# Reading a binding site on a cystatin domain-containing protein

Q: What stands out on this target's surface?

A: An arginine on a strand, with a greasy leucine near it and a lysine at the very end of the chain close by. The target is a cystatin domain-containing protein from an unclassified Novosphingobium, and the binder is an antibody Fv, a heavy-chain and a light-chain variable domain. Every structure and every effect on binding here is a computational call, read from how a structure prediction model scores the interface; nothing is measured.

Target sequence: MRKVIMAIGLALAPPLTAQSVVGGWSEVPGPALASEVGPAARYAVAHLPKPHGKLKTIVGAERQVVAGMNYRMLLVLSDGKRWRVQVWKKLDGTMQLTHFKRVK

Starting design: VH: EVQLVESGGGLVQPGGSLRLSCAASGFTLNDYYIHWVRQAPGKGLEWVARIFAVFGSTRYADSVKGRFTISADTSKNTAYLQMNSLRAEDTAVYYCAKLEPPYLGSPTAVWGQGTLVTVSS VL: DIQMTQSPSSLSASVGDRVTITCRASQDLGFKGKNLLAWYQQKPGKAPKLLIYWADTLESGVPSRFSGSGSGTDFTLTISSLQPEDFATYYCQQRYSANFTFGQGTKVEIK

The predicted pose of the binder on its target:
């Protein structure tokens, strides 16, 4: 089990101080969810604590411009469990799971 | 079982205000899209507003922008529609509904029973 | 906003008749091989009931005499053999944009 990685993933992934955009989260439109958010959603599911289901549905997502892009999303997995997750897609194309919480 | 129950309808004068409630049971309201849809007497359905409460994302029909505010209180599992500057044409039965986006997964639809708002002198 | 136009606004029919209702959207509702259109039935004093989603998929518990067809901008609801409980008003709804819009409704009355 990657306790250090999960602690980093639960730890405060730093949003860049270029957060000059107060309330800078904007909705990803429904038709764009799979194409824009799909990679981040799959990344998040791959890094959730096991056991868990496979990605079934992205219920909704928002994005925030940082150095790269932050995505926050609500996911439904194949086991019916729902997760609120946040992924930082960095400028170099790599990703980091910065927040996750199983809901309901 | 999933249920939505509206309340807060009544008679109000033009220019007045009213707050409608939509109490959810059987699911966590915060994790779903919740909509208000209204129907004037003898008329069709008109979408009014929706909220995705987990992120606080809201949308409004042009006919109500600036006058109505949709909100949610997750501790009470309840959505609200604050209606200000009411007009006679706002007279309707107001439904709240859990309407899933159909572009991802199998959509569902759950409606409340409706609450009547009458705007009249 | 996406405008939804239903035709006819009302019709009279007898039990056993085949009934067809059309709905036209002001833009293409297609997305990833699905048409993001729903059909509802509403009886007086009651909330709307979902019949069909994705233009052609029956909701659980809906009788098979209901069917939906069409794509892009033009859609049809068909009731193959009208039953007494089918006298109601029917609405189409686009679910392509987050600002859901409805057709104006089609009232199906007993002849």
């Amino acid at each position: 089990m990657r306790k250090v990685i999960m602690a980093i993933g639960l730890a405060l992934a730093p949003p860049l101080t270029a957060q000059s955009v107060v309330g800078g989260w904007s909705e990803v439109p429904g038709p764009a969810l799979a194409s824009e958010v799909g990679p981040a959603a799959r990344y998040a599911v791959a890094h959730l604590p096991k056991p868990h289901g496979k990605l079934k549905t992205i219920v909704g997502a928002e994005r925030q411009v940082v150095a790269g892009m932050n995505y926050r999303m609500l996911l439904v997995l194949s086991d019916g469990k729902r997760w609120r997750v946040q992924v930082w897609k960095k400028l170099d194309g790599t990703m980091q799971l910065t927040h996750f919480k199983r809901v309901k | 079982e999933v249920q939505l129950v509206e309340s807060g309808g009544g008679l109000v004068q033009p220019g007045g205000s009213l707050r409608l409630s939509c109490a959810a049971s059987g699911f966590t309201l915060n994790d779903y899209y919740i909509h208000w849809v209204r129907q004037a007497p003898g008329k069709g359905l008109e979408w009014v507003a929706r909220i995705f409460a987990v992120f606080g994302s809201t949308r409004y029909a042009d006919s109500v922008k600036g006058r109505f505010t949709i909100s949610a209180d997750t501790s009470k599992n309840t959505a609200y529609l604050q209606m200000n500057s009411l007009r006679a044409e706002d007279t309707a039965v107001y439904y709240c509904a859990k309407l899933e986006p159909p572009y991802l997964g199998s959509p569902t639809a759950v409606w409340g029973q409706g609450t009547l708002v009458t705007v009249s002198s | 906003d996406i405008q939804m136009t239903q035709s006819p606004s009302s019709l009279s029919a007898s039990v056993g008749d085949r009934v067809t209702i059309t709905c036209r959207a002001s833009q293409d509702l297609g997305f990833k091989g699905k048409n993001l259109l729903a059909w509802y039935q509403q009886k007086p004093g009651k909330a709307p009931k979902l019949l069909i989603y994705w233009a052609d998929t029956l909701e659980s518990g809906v009788p098979s005499r209901f069917s939906g067809s069409g794509s892009g901008t033009d859609f049809t609801l068909t009731i193959s053999s009208l039953q007494p409980e089918d006298f109601a008003t029917y609405y189409c709804q686009q679910r392509y944009s987050a600002n859901f819009t409805f057709g104006q409704g089609t009232k199906v009355e007993i002849k």

Q: How does the starting design sit on it?

A: The arginine is R82, the leucine L74 and the lysine K104. Heavy-chain D31 and Y32 meet R82. Heavy-chain F52 and F55 cover the strands around L74 and M73, while heavy-chain R50 and R59 pair with the target's acidic E27. Light-chain F31 rests on P31. Residues are numbered sequentially along each chain, not by an antibody scheme.

## 1. Heavy-chain T28Q and D31S

Q: T28 makes only slight contact with K104, while D31 lies against L74 and R82 and hydrogen-bonds to R82 through its backbone. What do the swaps T28Q and D31S do?

A: Against the starting design, the mutant shows a large predicted gain and becomes the best design so far. Q28 now lies against K104. S31 keeps the backbone hydrogen bond and the contact with R82 but leaves L74. An acid beside an arginine normally looks favorable, so charge alone doesn't explain this result, and the two swaps aren't separated.

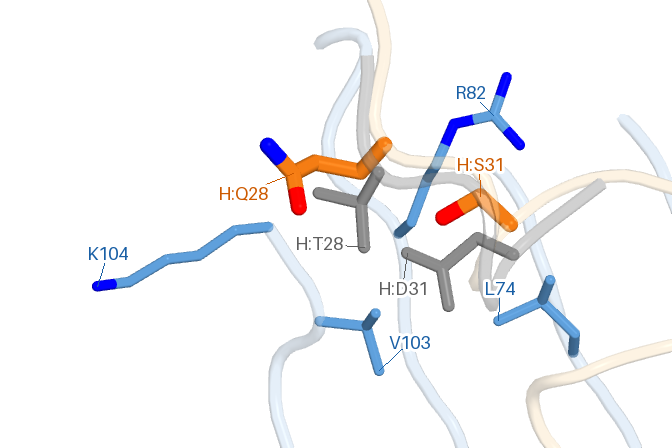
Close-up of heavy-chain T28Q and D31S, old side chains gray and new ones orange, with target residues L74, R82, V103 and K104 in blue. These views use one predicted model apiece and draw its polar contacts as dashes; the text counts only contacts that most of the models share.

## 2. Heavy-chain Y32V and F52V

Q: Y32 packs on R82 and hydrogen-bonds to it; F52 covers V59, G60 and L74. What happens when both become valine?

A: Computed binding goes down by a wide margin, so the best design so far stays in place. V32 hardly meets R82, and V52 has no steady contact with the target. The likely reason is size: valine is too small to replace the broad surface of an aromatic ring. The pair can't say which loss matters more.

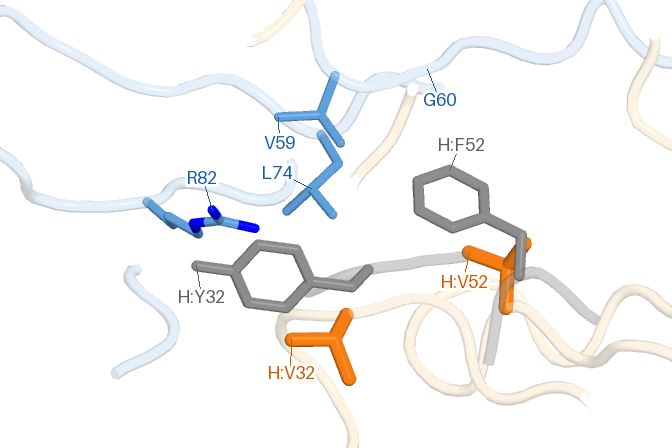
Close-up of heavy-chain F52V and Y32V, with target residues V59, G60, L74 and R82.

## 3. Heavy-chain Y32R and light-chain F31E

Q: Y32 is again the residue on R82, and light-chain F31 packs on P31. What if they become arginine and glutamate?

A: This mutant is predicted to bind better than the best design so far and takes its place, carrying both swaps forward. R32 still packs on R82 despite the like charges, and light-chain E31 still packs on P31. Nearby, heavy-chain Q28 gains a hydrogen bond to the backbone of K104. Two arginines close together would be expected to repel, so the contacts don't plainly account for the gain.

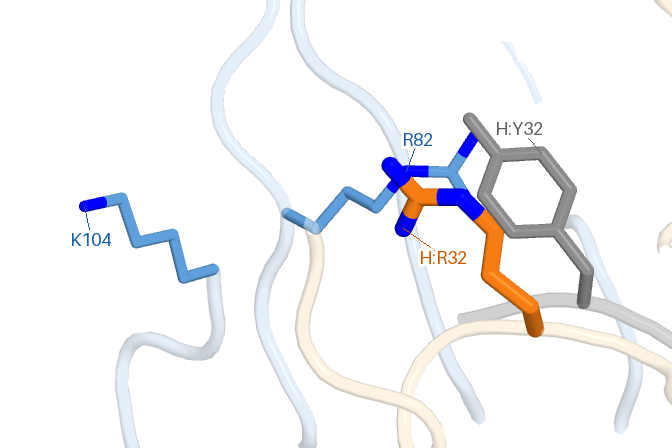
Close-up of heavy-chain Y32R, with target residues R82 and K104.

## 4. Heavy-chain Q28S and N30E

Q: Q28 packs on K104 and hydrogen-bonds to its backbone, whereas N30 has no steady contact. How do Q28S and N30E fare together?

A: There is a predicted gain, and the mutant becomes the best design so far. S28 still packs on K104, E30 forms a salt bridge with K101, and R32 picks up a hydrogen bond to the backbone of K104. A negative side chain suits this lysine-bearing edge, which may be part of the reason, though the swaps come as a pair.

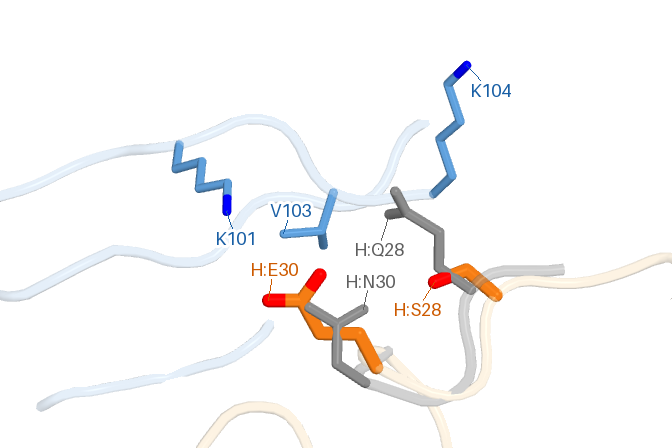
Close-up of heavy-chain Q28S and N30E, with target residues K101, V103 and K104.

## 5. Heavy-chain P107E and light-chain G30S

Q: Neither P107 nor G30 has a steady contact with the target. Does changing them matter?

A: Computed binding is essentially unchanged, and the best design so far is kept. Neither new residue reaches the target. Elsewhere, E30 loses its salt bridge with K101 and Y103 its hydrogen bond to the backbone of V59, yet the overall call hardly moves. Both positions probably sit too far from the target for their side chains to matter directly.

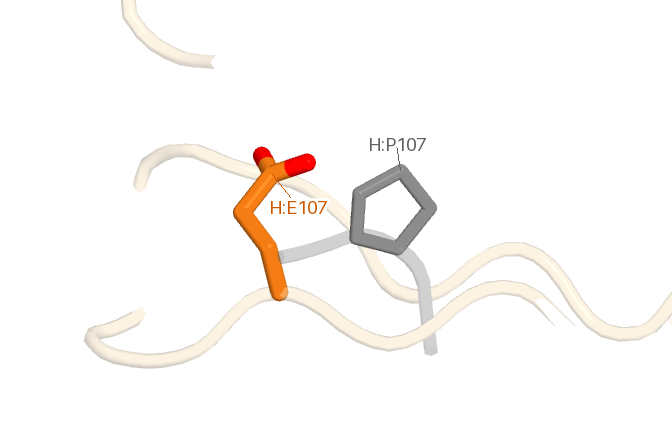
Close-up of heavy-chain P107E, with no target residue close enough to be drawn.

## 6. Heavy-chain Y33H, E100S and Y103S

Q: Y33 just brushes V59 and G60, E100 forms a salt bridge with R82, and Y103 packs on G30, L33 and V59 while hydrogen-bonding to the backbone of V59. What follows from all three swaps?

A: The mutant is predicted to bind worse, so none of them is kept. H33 gains a hydrogen bond to the backbone of V59 and S103 one to T57, but S100 touches nothing steadily. Serine at 103 is probably too small to supply the packing that tyrosine gave. With three swaps at once, the loss can't be pinned on one.

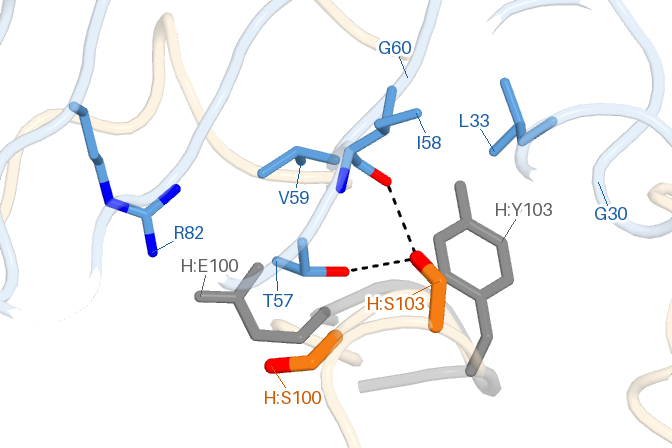
Close-up of heavy-chain Y103S and E100S, with target residues G30, L33, T57, I58, V59, G60 and R82.

## 7. Heavy-chain S31D and light-chain E31V

Q: Heavy-chain S31 packs on L74 and V103 and hydrogen-bonds to the backbones of both its own chain's partner R82 and K104; light-chain E31 packs on P31. What do aspartate and valine bring?

A: A large predicted loss, and the best design so far stands. D31 does form a salt bridge with R82, and light-chain V31 still packs on P31. However, the contacts with K104's backbone made by S31 and R32 disappear, as does E30's salt bridge with K101. One new charge pair apparently doesn't repay those losses.

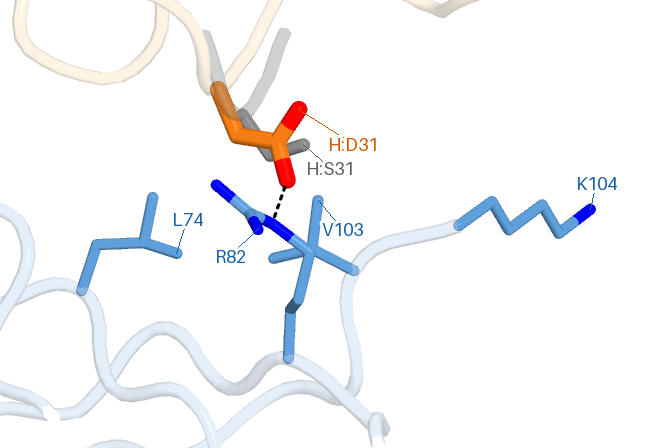
Close-up of heavy-chain S31D, with target residues L74, R82, V103 and K104.

## 8. Heavy-chain R32Y and L104V, light-chain E31F

Q: R32 packs on R82 and hydrogen-bonds to the backbone of K104, L104 packs on T57 and V59, and light-chain E31 packs on P31. What does this trio of swaps do?

A: Computed binding goes down, and the swaps are dropped. Y32 still packs on R82, V104 on T57 and V59, and light-chain F31 on P31. What goes missing is R32's hydrogen bond to K104 and S31's contact with L74. Losing that polar link is a plausible cause, but not an isolated one.

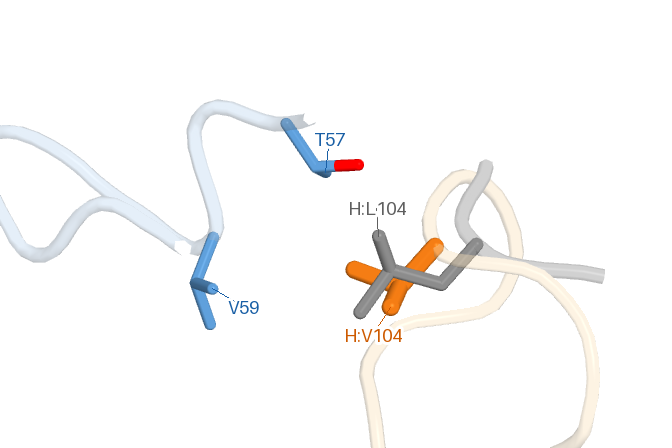
Close-up of heavy-chain L104V, with target residues T57 and V59.

## 9. Heavy-chain Y33V and F52Y

Q: Y33 only grazes V59 and G60, while F52 packs on V59, G60 and L74. What if 33 loses its ring and 52 gains a hydroxyl?

A: The mutant is predicted to bind worse than the best design so far, which remains. V33 has no steady contact, and Y52 keeps only G60. E30 gains contacts with V103 and the backbone of K104, but F55 comes away from R84. The added polar group may suit the greasy patch at V59 and L74 poorly.

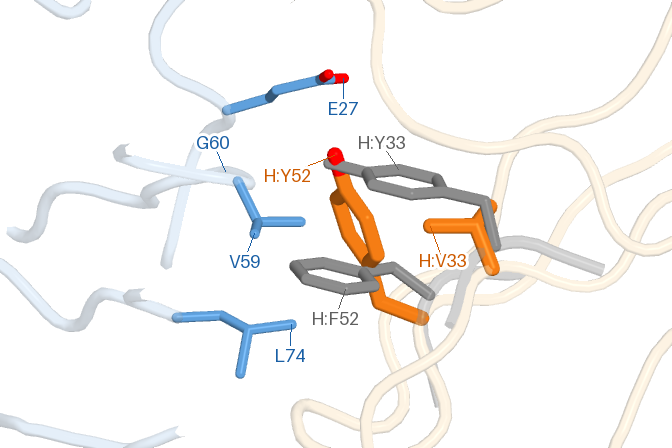
Close-up of heavy-chain F52Y and Y33V, with target residues E27, V59, G60 and L74.

## 10. Heavy-chain E30Y and F55N

Q: E30 holds a salt bridge with K101, and F55 spreads over E62, R72, M73 and R84. What do tyrosine and asparagine do there?

A: There is a steep predicted loss, and neither swap is kept. The model places the mutant too uncertainly for its new contacts to be read. Asparagine is small and polar, so it probably can't replace the broad greasy surface of F55; tyrosine also lacks the charge to pair with K101.

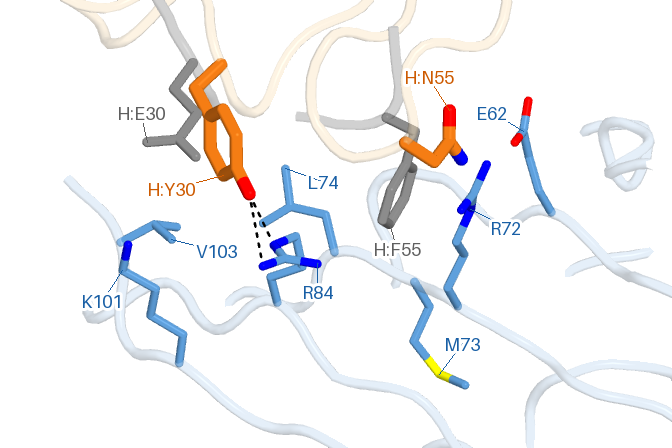
Close-up of heavy-chain F55N and E30Y, with target residues E62, R72, M73, L74, R84, K101 and V103.

## 11. Heavy-chain R59Y, E100I and Y103R

Q: R59 pairs with E27 and E100 with R82, while Y103 packs on G30, L33 and V59 and hydrogen-bonds to the backbone of V59. What if all three change?

A: Computed binding stays about level, so the best design so far is retained. Y59 and I100 have no steady contact. R103 packs on G30 and P31 and hydrogen-bonds to the backbone of G30, which may offset some of what is lost. A flat result from three swaps can also hide opposing effects.

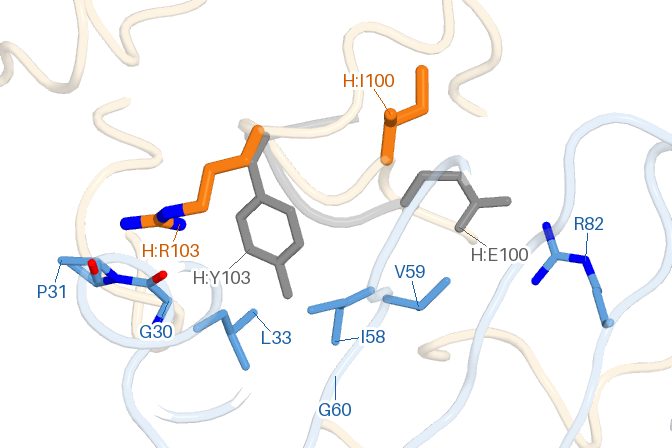
Close-up of heavy-chain Y103R and E100I, with target residues G30, P31, L33, I58, V59, G60 and R82.

## 12. Heavy-chain A53P, P101N and S106L

Q: P101 packs on V59, while A53 and S106 have no steady contact. What does changing them do?

A: The mutant is predicted to bind better and becomes the best design so far, carrying all three swaps. Yet P53 and L106 touch nothing steadily, and N101 only skims G30. Y33 now packs on G60 and S31 adds a hydrogen bond to R82, while the salt bridges of E30 and E100 are lost. The contacts don't settle why the call improves.

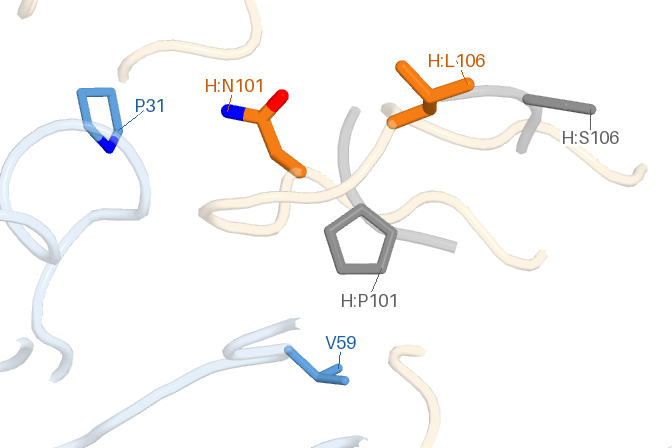
Close-up of heavy-chain P101N and S106L, with target residues P31 and V59.

## 13. Heavy-chain Y33L and F55I

Q: Y33 packs on V59 and G60, and F55 covers E62, R72, M73 and R84. Can greasy but ringless side chains stand in?

A: Computed binding falls sharply, and the best design so far is unchanged. The predicted placement is too unsure to give reliable new contacts. Leucine and isoleucine keep the greasy character but lose the flat aromatic surface, which is the likeliest difference that counts.

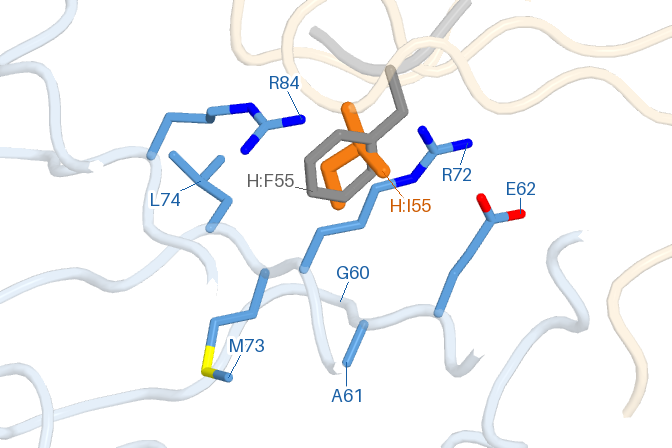
Close-up of heavy-chain F55I, with target residues G60, A61, E62, R72, M73, L74 and R84.

## 14. Heavy-chain F55P and L104F

Q: F55 has the same broad footprint, and L104 makes a backbone hydrogen bond to T57. What do proline and phenylalanine change?

A: The mutant is predicted to bind far worse, so both swaps are set aside. P55 scarcely meets R72. F104 packs on T57 and I58, but the backbone hydrogen bond goes, F52 leaves V59 and Y103 leaves I58. Proline probably offers too little surface to replace the ring at 55, though F104 may contribute.

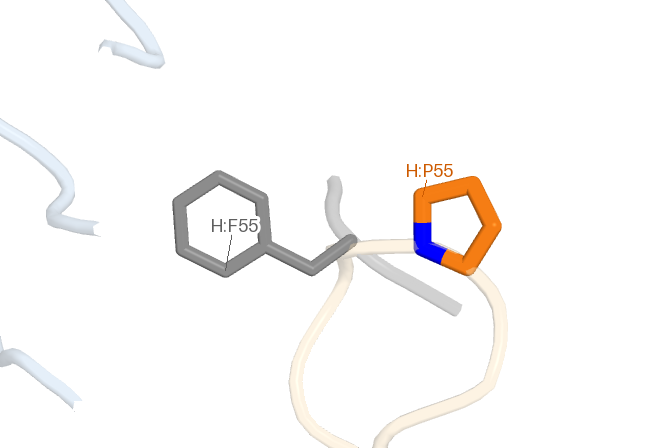
Close-up of heavy-chain F55P, the old binder laid onto the new pose, with no target residue close enough to be drawn.

## 15. Heavy-chain R50D and Y103T

Q: R50 forms a salt bridge with E27, and Y103 packs on L33, A34 and I58 with a backbone-to-backbone hydrogen bond to I58. What if they become aspartate and threonine?

A: A large predicted loss follows, and the best design so far holds. D50 has no steady contact, and T103 packs only on G30. Aspartate carries the same charge as E27, so attraction gives way to likely repulsion. The smaller T103 may add to the damage.

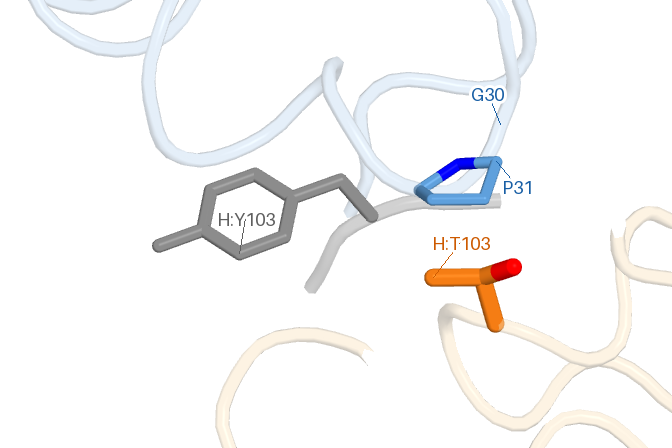
Close-up of heavy-chain Y103T, the old binder laid onto the new pose, with target residues G30 and P31.

## The final design

Q: Which design finishes best?

A: The mutant from trial 12, with a large predicted gain over the start. Its heavy chain carries T28S, N30E, D31S, Y32R, A53P, P101N and S106L, and its light chain F31E.

Final design: VH: EVQLVESGGGLVQPGGSLRLSCAASGFSLESRYIHWVRQAPGKGLEWVARIFPVFGSTRYADSVKGRFTISADTSKNTAYLQMNSLRAEDTAVYYCAKLENPYLGLPTAVWGQGTLVTVSS VL: DIQMTQSPSSLSASVGDRVTITCRASQDLGEKGKNLLAWYQQKPGKAPKLLIYWADTLESGVPSRFSGSGSGTDFTLTISSLQPEDFATYYCQQRYSANFTFGQGTKVEIK

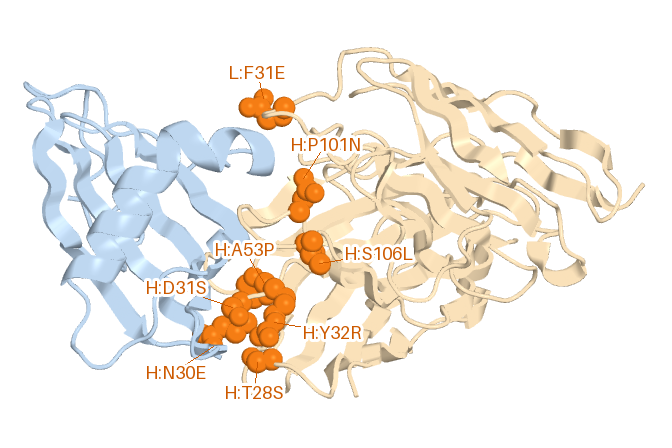
The whole final complex, target pale blue and binder pale orange, with side chains that differ from the start as orange spheres.

## What this target wants from a binder

Q: Which positions carry the interface, and what should a designer put there?

A: The predictions favor phenylalanine at heavy-chain 55, over E62, R72, M73 and R84; asparagine, isoleucine and proline all come with large losses, each beside another swap. They also favor phenylalanine at 52 against V59, G60 and L74, where valine and tyrosine appear only in losing pairs. Tyrosine at 33 looks worth keeping too, with the same caveat.

Facing E27, heavy-chain 50 wants a positive side chain, and an acid is best avoided. Around R82 and K104, serine at 31 and arginine at 32 do best in the combinations tried, even though simple charge matching would suggest otherwise. Glutamate at 30 suits the lysine-bearing edge, but its salt bridge with K101 is absent from the final design, so that one contact isn't essential.

At heavy-chain 103, tyrosine is the safest choice: small serine and threonine accompany losses, while arginine comes out level. Leucine at 104 also outlasts valine and phenylalanine, though never tested alone. Light-chain 31 packs on P31 whether it is phenylalanine, glutamate or valine, so that contact can't explain the preference for glutamate.